Client: A tyrosine in a target loop lies against two helices of my 93-residue minibinder. The target is a Pseudomonadota protein with a lysozyme inhibitor LprI-like N-terminal domain.

Target: MQGVPAQSEDTADPIDKALRACLAADRGQSTAGMVECLGIAYEAWDRELNRTYDQLMRSLDQASRDKLRAAQRQWLVFRDADMAFQRQEFVAGNGKYGTLAGVTLASDNVETIRRRVMTLRAYLGPD

Starting binder: GNSSKFSDEDINQLVDIYLEYVAPDMDPEKKEKAKKLSIAEKAEFLKKKAKEYREAIKSGKIKGSAEIERFIRLADLMAFAFMRQAANNLNAQ

Modelled complex:
Amino acid sequence: MQGVPAQSEDTADPIDKALRACLAADRGQSTAGMVECLGIAYEAWDRELNRTYDQLMRSLDQASRDKLRAAQRQWLVFRDADMAFQRQEFVAGNGKYGTLAGVTLASDNVETIRRRVMTLRAYLGPD
Amino acid sequence: GNSSKFSDEDINQLVDIYLEYVAPDMDPEKKEKAKKLSIAEKAEFLKKKAKEYREAIKSGKIKGSAEIERFIRLADLMAFAFMRQAANNLNAQ
């Protein structure tokens, strides 16, 4: 039963639907293919992040724009550092996820950027 | 290689991840039983646990963590791949 908008919006997002379609195709049967699908989704979310950020910036007054710009710059620095740490932990060093290391890294990367898009969308409100 | 399907080894690895990092306090006897399940039973076990944790987080009964959320996402990917495999077997009959 659908209740809260966040659940509905998460399941209905075109990028999430495209990811599911990619995973449903023959290539989604392997971990390598899953990584490919997640990479495509990552790039789509990256484009959506830039679009959402630009849209939000146009809707804000100057003081708020300055604050958002500073926050976004720091988030990008964090994202890059976090991805580098995860790559070291999942692939190069720890071995915690074994054969699932590549898929785990790709899945985390998608979730990280997807979550930021949702945060920025929330500032825009229902649109 | 790179073209291998979501394999029995991947499912076994995900069970080990669950038992070691998501539910470390599970009764040792139940952990051993889980490790001895067939691949199909392991897949169902993982799917059930992911659903339970998702519902518990949604309802606020537990606080999500990066490890739990990561487990849920991996289990969803496994379930998706496994469901296609089952559908293919049914069509082959």

Consultant: That is Tyr97. None of these binders has been made or tested, so structures and outcomes alike are predictions. Mutations are in the binder, and the residues they touch are the target's. Each candidate is compared with the parent, the best design so far.

Client: Gln13 touches Tyr97, Gly98 and Leu100; Leu14 touches Leu100; Tyr21 touches Lys96. Are Gln13→Tyr, Leu14→Ile and Tyr21→Asp together harmful or helpful?

Consultant: Harmful, the prediction suggests. No reliable pose emerges, so the cause is unclear.

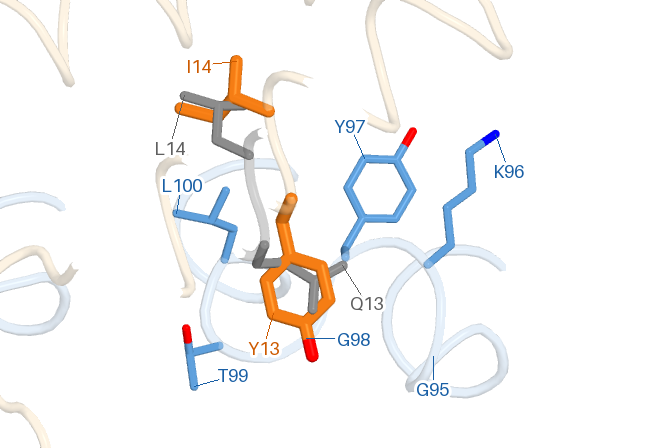
Gln13→Tyr and Leu14→Ile by Tyr97 and Leu100, with old side chains gray, new ones orange and target residues blue. Only one of the repeated predictions is pictured each time, with dashes for its possible hydrogen bonds; the text counts only contacts that most of the models share.

Client: Ser3 grazes Ser30; Phe6 contacts Gln29, Thr31, Met34 and Leu100; Leu77 meets Leu23 and Met34. Do Ser3→Tyr, Phe6→Leu and Leu77→Met sacrifice binding strength?

Consultant: No, predicted strength improves, and this becomes the parent. Tyr3 grazes Arg27, and Leu6 keeps only a backbone hydrogen bond to Gln29. Met77 additionally reaches Leu38 and Val103, perhaps filling that hydrophobic patch better.

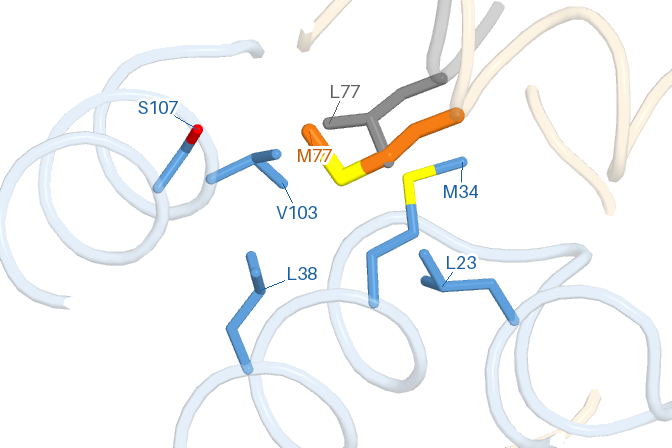
Leu77→Met among Leu23, Met34, Leu38 and Val103.

Client: Met78 now rests on Leu100. After Met78→Leu, does the binder bind more or less avidly?

Consultant: More avidly in the model, so we keep it. Leu78 touches Met34 as well as Leu100, and binder Leu74 regains contact with Thr104. The branched side chain probably fits more snugly.

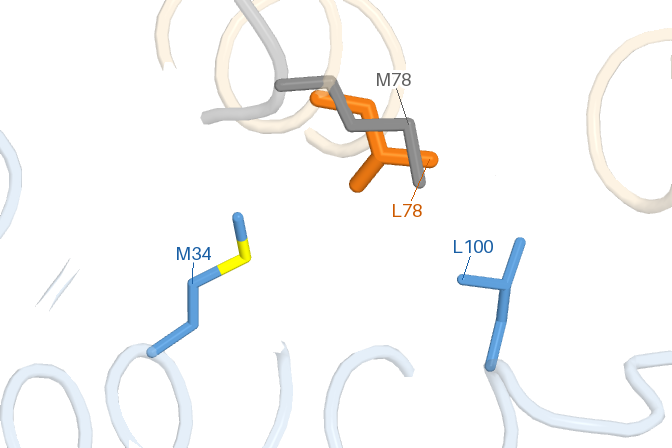
Met78→Leu beside Met34 and Leu100.

Client: Asp76 has no steady partner; Ala81 brushes Gly28, Gln29 and Met34. Estimate whether Asp76→Glu with Ala81→Val improves, impairs or maintains binding.

Consultant: It likely improves predicted binding, and both carry forward. Glu76 remains unengaged, while Val81 settles against Leu23, Gln29 and Met34, plausibly filling space alanine leaves empty.

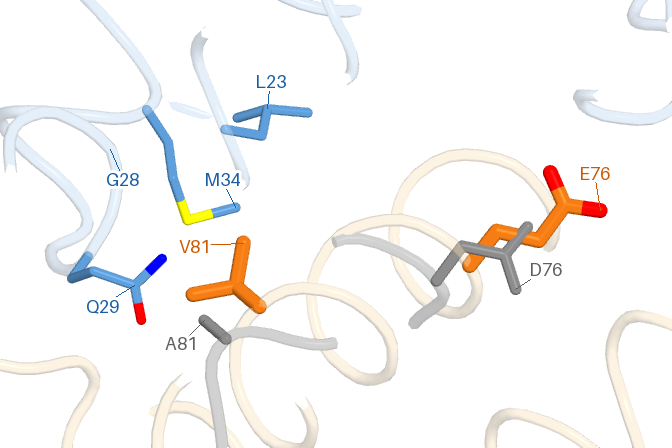
Ala81→Val and Asp76→Glu, with Leu23, Gln29 and Met34.

Client: Leu74 sits on Tyr97, Val103 and Thr104; Met77 and Val81 share Leu23 and Met34. Should Leu74→Lys, Met77→Phe and Val81→Leu go into affinity maturation?

Consultant: No; they seem to undermine modelled binding severely, leaving no credible pose. Buried charge or crowding could be responsible.

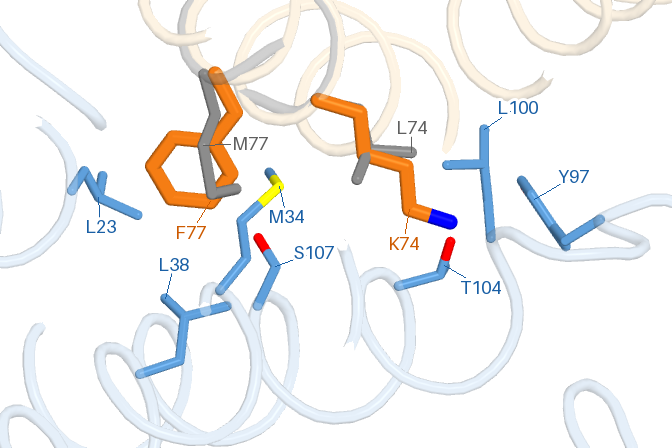
Met77→Phe and Leu74→Lys, overlaid on the parent's pose near Met34 and Tyr97.

Client: Leu6 hydrogen-bonds to Gln29, backbone to backbone. How would Leu6→Arg change the interaction?

Consultant: It is predicted to weaken it. Arg6 only skims Thr31, and binder Gln85 also loses a backbone bond to Gln29. Loosening the hold on Gln29 may be the cost.

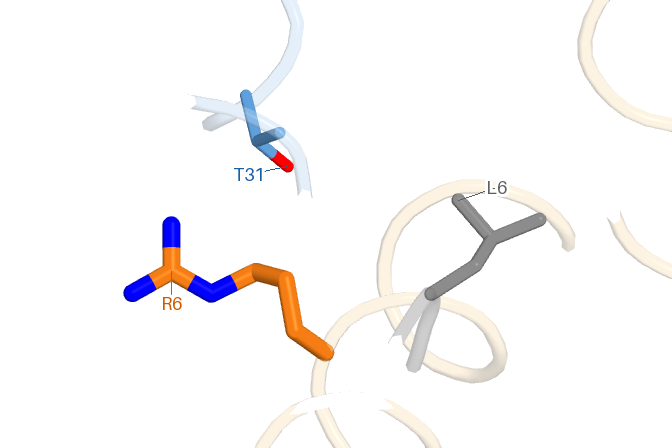
Leu6→Arg near Thr31, with the parent overlaid on the new pose.

Client: Ser4 bonds to Ser30. Arg70 and Arg73 both form salt bridges with Asp108; the former also touches Phe90, Tyr97 and Thr104, the latter Ser107 and Glu111. Are Ser4→Asn, Arg70→Lys and Arg73→Ala harmful or helpful?

Consultant: Very harmful, by prediction. Asn4 disengages, Lys70 touches only Thr104 and Asp108, and Ala73 hardly reaches Ser107. Both salt bridges vanish, the likeliest explanation.

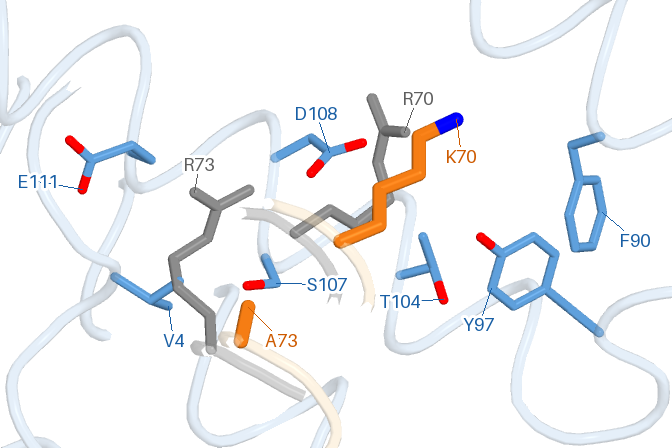
Arg70→Lys and Arg73→Ala around Tyr97, Ser107 and Asp108.

Client: Glu69 pairs with Arg115, and Arg73 with Asp108. Do Glu69→Asp and Arg73→Glu sacrifice strength?

Consultant: Yes, much predicted strength is sacrificed, and the pose becomes uncertain. Glu73 would face Asp108 and Glu111, which presumably repel it.

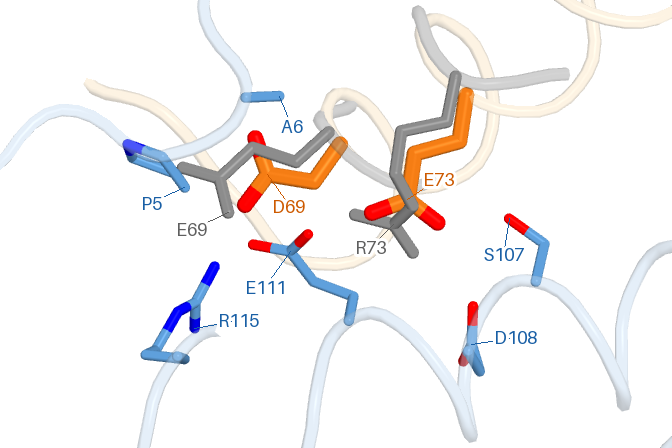
Arg73→Glu and Glu69→Asp, overlaid on the parent's pose near Asp108, Glu111 and Arg115.

Client: Glu9 grazes Thr99; Ile17 leans on Tyr97. After Glu9→His and Ile17→Tyr, is binding more or less avid?

Consultant: Less avid, the model suggests. Both keep those contacts, but binder Gln13 shifts from Lys96, Tyr97 and Leu100 toward Gly98 and Thr99. The larger ring may displace it.

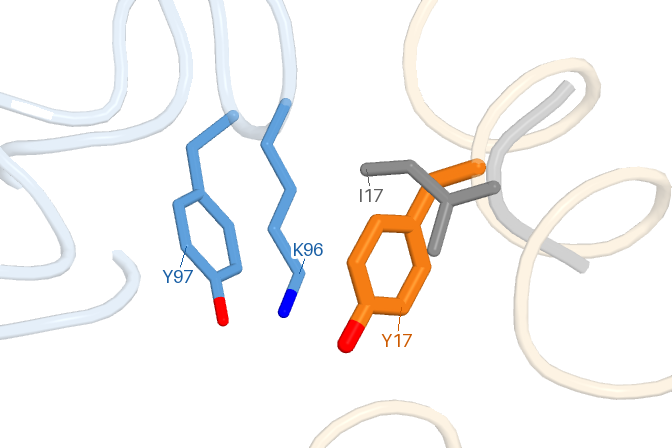
Ile17→Tyr beside Lys96 and Tyr97.

Client: Tyr3 brushes Ser30, Arg84 touches Ala24, and Gln85 hydrogen-bonds to Gln29. Estimate the effect of Tyr3→Ala, Arg84→Gln and Gln85→Met.

Consultant: They likely improve computed binding, giving a new parent. Ala3 is unengaged, Gln84 still touches Ala24, and Met85 lies against Gln29 without hydrogen bonds. These contacts don't explain the gain.

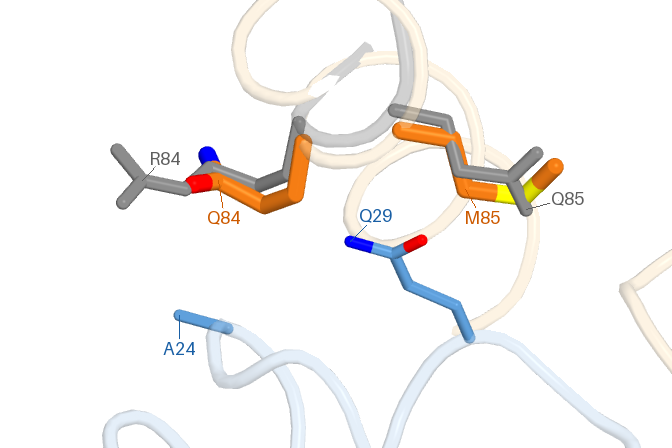
Arg84→Gln and Gln85→Met by Ala24 and Gln29.

Client: Lys5 pairs with Asp26 and bonds to Gln29; Leu74 still covers Tyr97, Val103 and Thr104. Should Lys5→Ile and Leu74→Arg go into affinity maturation?

Consultant: No; predicted binding drops sharply, with no dependable pose. Losing a salt bridge or putting charge on a largely nonpolar surface could each contribute.

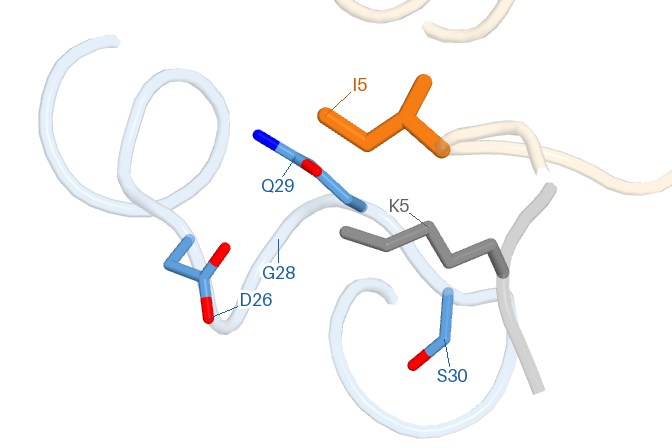
Lys5→Ile, overlaid on the parent's pose near Asp26 and Gln29.

Client: Arg70 bridges to Asp108; Phe80 covers Arg20, Leu23 and Ala24; Asn88 skims Ala24 and Gln29. How would Arg70→Glu, Phe80→Arg and Asn88→Leu change the interaction?

Consultant: They are expected to weaken it greatly, and no convincing pose remains. Like charges may clash, Glu70 with Asp108 and Arg80 with Arg20.

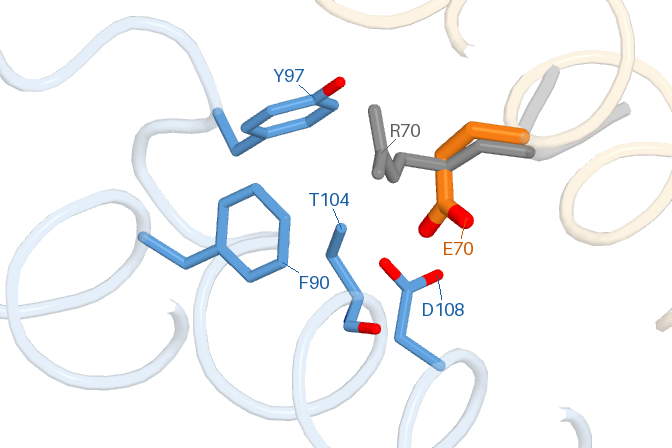
Arg70→Glu, overlaid on the parent's pose near Phe90, Tyr97 and Asp108.

Client: Arg54 grazes Gln2, Ser59 has no steady partner, and Leu74 sits as before. Are Arg54→Gln, Ser59→Asn and Leu74→Asn harmful or helpful?

Consultant: Harmful, apparently, in the model. Gln54 and Asn59 stay peripheral. Asn74 hydrogen-bonds to Thr104 but leaves Tyr97 and Val103, probably a poor trade for nonpolar packing.

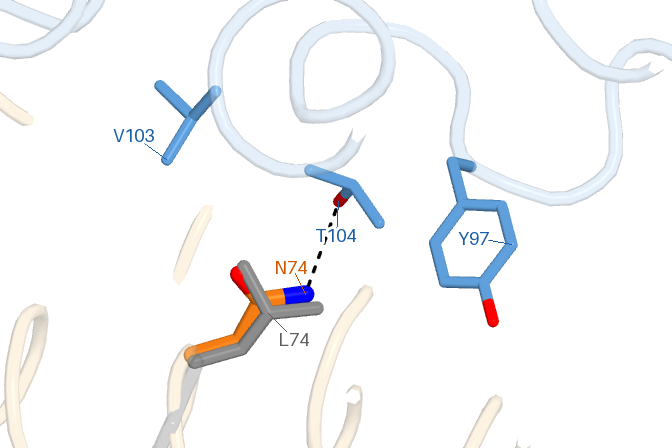
Leu74→Asn among Tyr97, Val103 and Thr104.

Client: Asp10 bonds to Thr99 and touches Leu100, Tyr21 meets Lys96, and Glu69 now only brushes Gln2 and Arg115. Do Asp10→Ile, Tyr21→Trp and Glu69→Asp sacrifice strength?

Consultant: Yes, predicted strength falls. Trp21 keeps Lys96, Asp69 disengages, and Ile10 touches Thr31 and Leu100. The Thr99 bond disappears, as does binder Gln13's bond to Lys96, which may explain it.

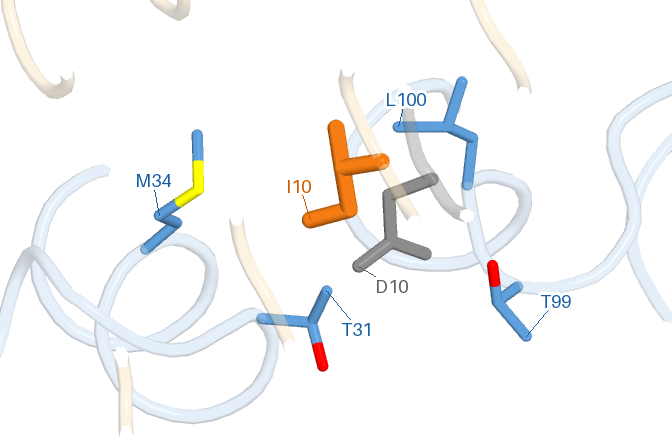
Asp10→Ile near Thr31, Thr99 and Leu100.

Client: Val81 contacts Leu23, Gln29 and Met34; Gln84 touches Ala24; Met85 touches Gln29. After Val81→Ala, Gln84→Arg and Met85→Gln, is binding more or less avid?

Consultant: Less avid, as modelled. Arg84 gains a salt bridge to Asp26 and Gln85 a bond to Gln29, but Ala81 loses Leu23 and Met34, and binder Met77 loses Met34 and Val103. Packing seems to outweigh the polar gains.

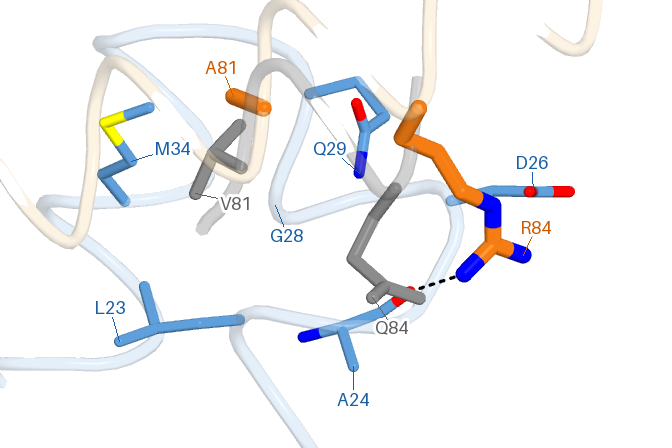
Val81→Ala and Gln84→Arg near Leu23, Asp26 and Met34.

Client: Ser4 now only skims Gln29, Ser30 and Thr31. Estimate the effect of Ser4→Asp.

Consultant: It likely maintains predicted binding, so the parent stays. Asp4 skims the same residues, probably too lightly to matter.

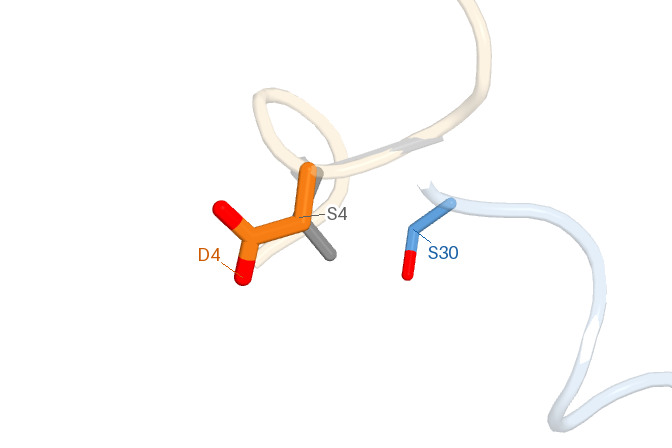
Ser4→Asp beside Ser30.

Client: Gln13 bonds to Lys96's backbone and touches Tyr97 and Leu100; Arg73 bonds to Ser107 and Asp108. Should Gln13→Tyr and Arg73→Lys go into affinity maturation?

Consultant: No; they seem to undermine computed binding badly. Tyr13 bonds to the Gly95 and Lys96 backbone but leaves Leu100. Lys73 pairs with Glu111, abandoning Ser107 and Asp108, perhaps because it lacks arginine's broad hydrogen-bonding head. Either mutation could be responsible.

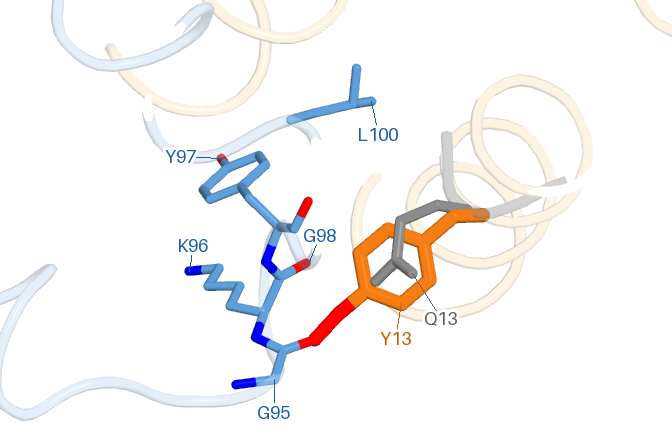
Gln13→Tyr by Gly95, Lys96, Tyr97 and Leu100.

Client: Which design is best overall?

Consultant: The current parent, predicted to bind far better than the start, with a confidently modelled interface. It carries Ser3→Ala, Phe6→Leu, Asp76→Glu, Leu77→Met, Met78→Leu, Ala81→Val, Arg84→Gln and Gln85→Met.

Final binder: GNASKLSDEDINQLVDIYLEYVAPDMDPEKKEKAKKLSIAEKAEFLKKKAKEYREAIKSGKIKGSAEIERFIRLAEMLAFVFMQMAANNLNAQ

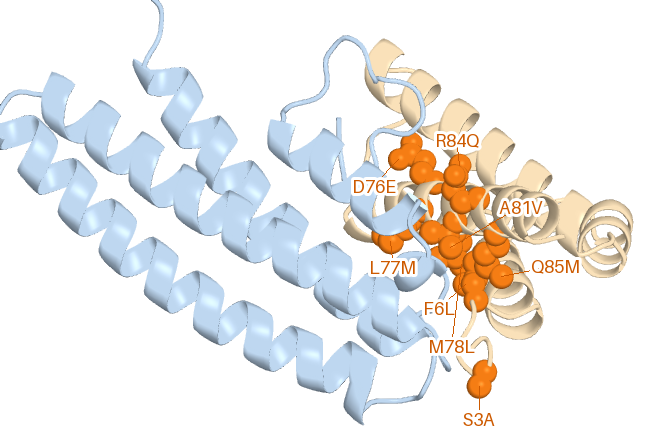
The final complex, with the target pale blue, the binder pale orange and side chains changed from the start as orange spheres.

Client: What does this target want from a binder?

Consultant: The predictions favor a helix presenting nonpolar Leu74, Met77, Leu78, Phe80 and Val81 to the target surface formed by Leu23, Met34, Leu38, Tyr97, Leu100 and Val103, with Arg70 and Arg73 gripping target Asp108. At the edges, they favor binder Asp10 and Gln13 hydrogen-bonding to the Tyr97 loop, and Lys5 and Leu6 holding target Asp26 and Gln29.

They disfavor polar or charged side chains at binder position 74, tyrosine at 13 or 17, arginine at 6, and replacing Arg70 or Arg73, even with lysine. Most mutations come in groups, so among the gains only Met78→Leu earns individual credit.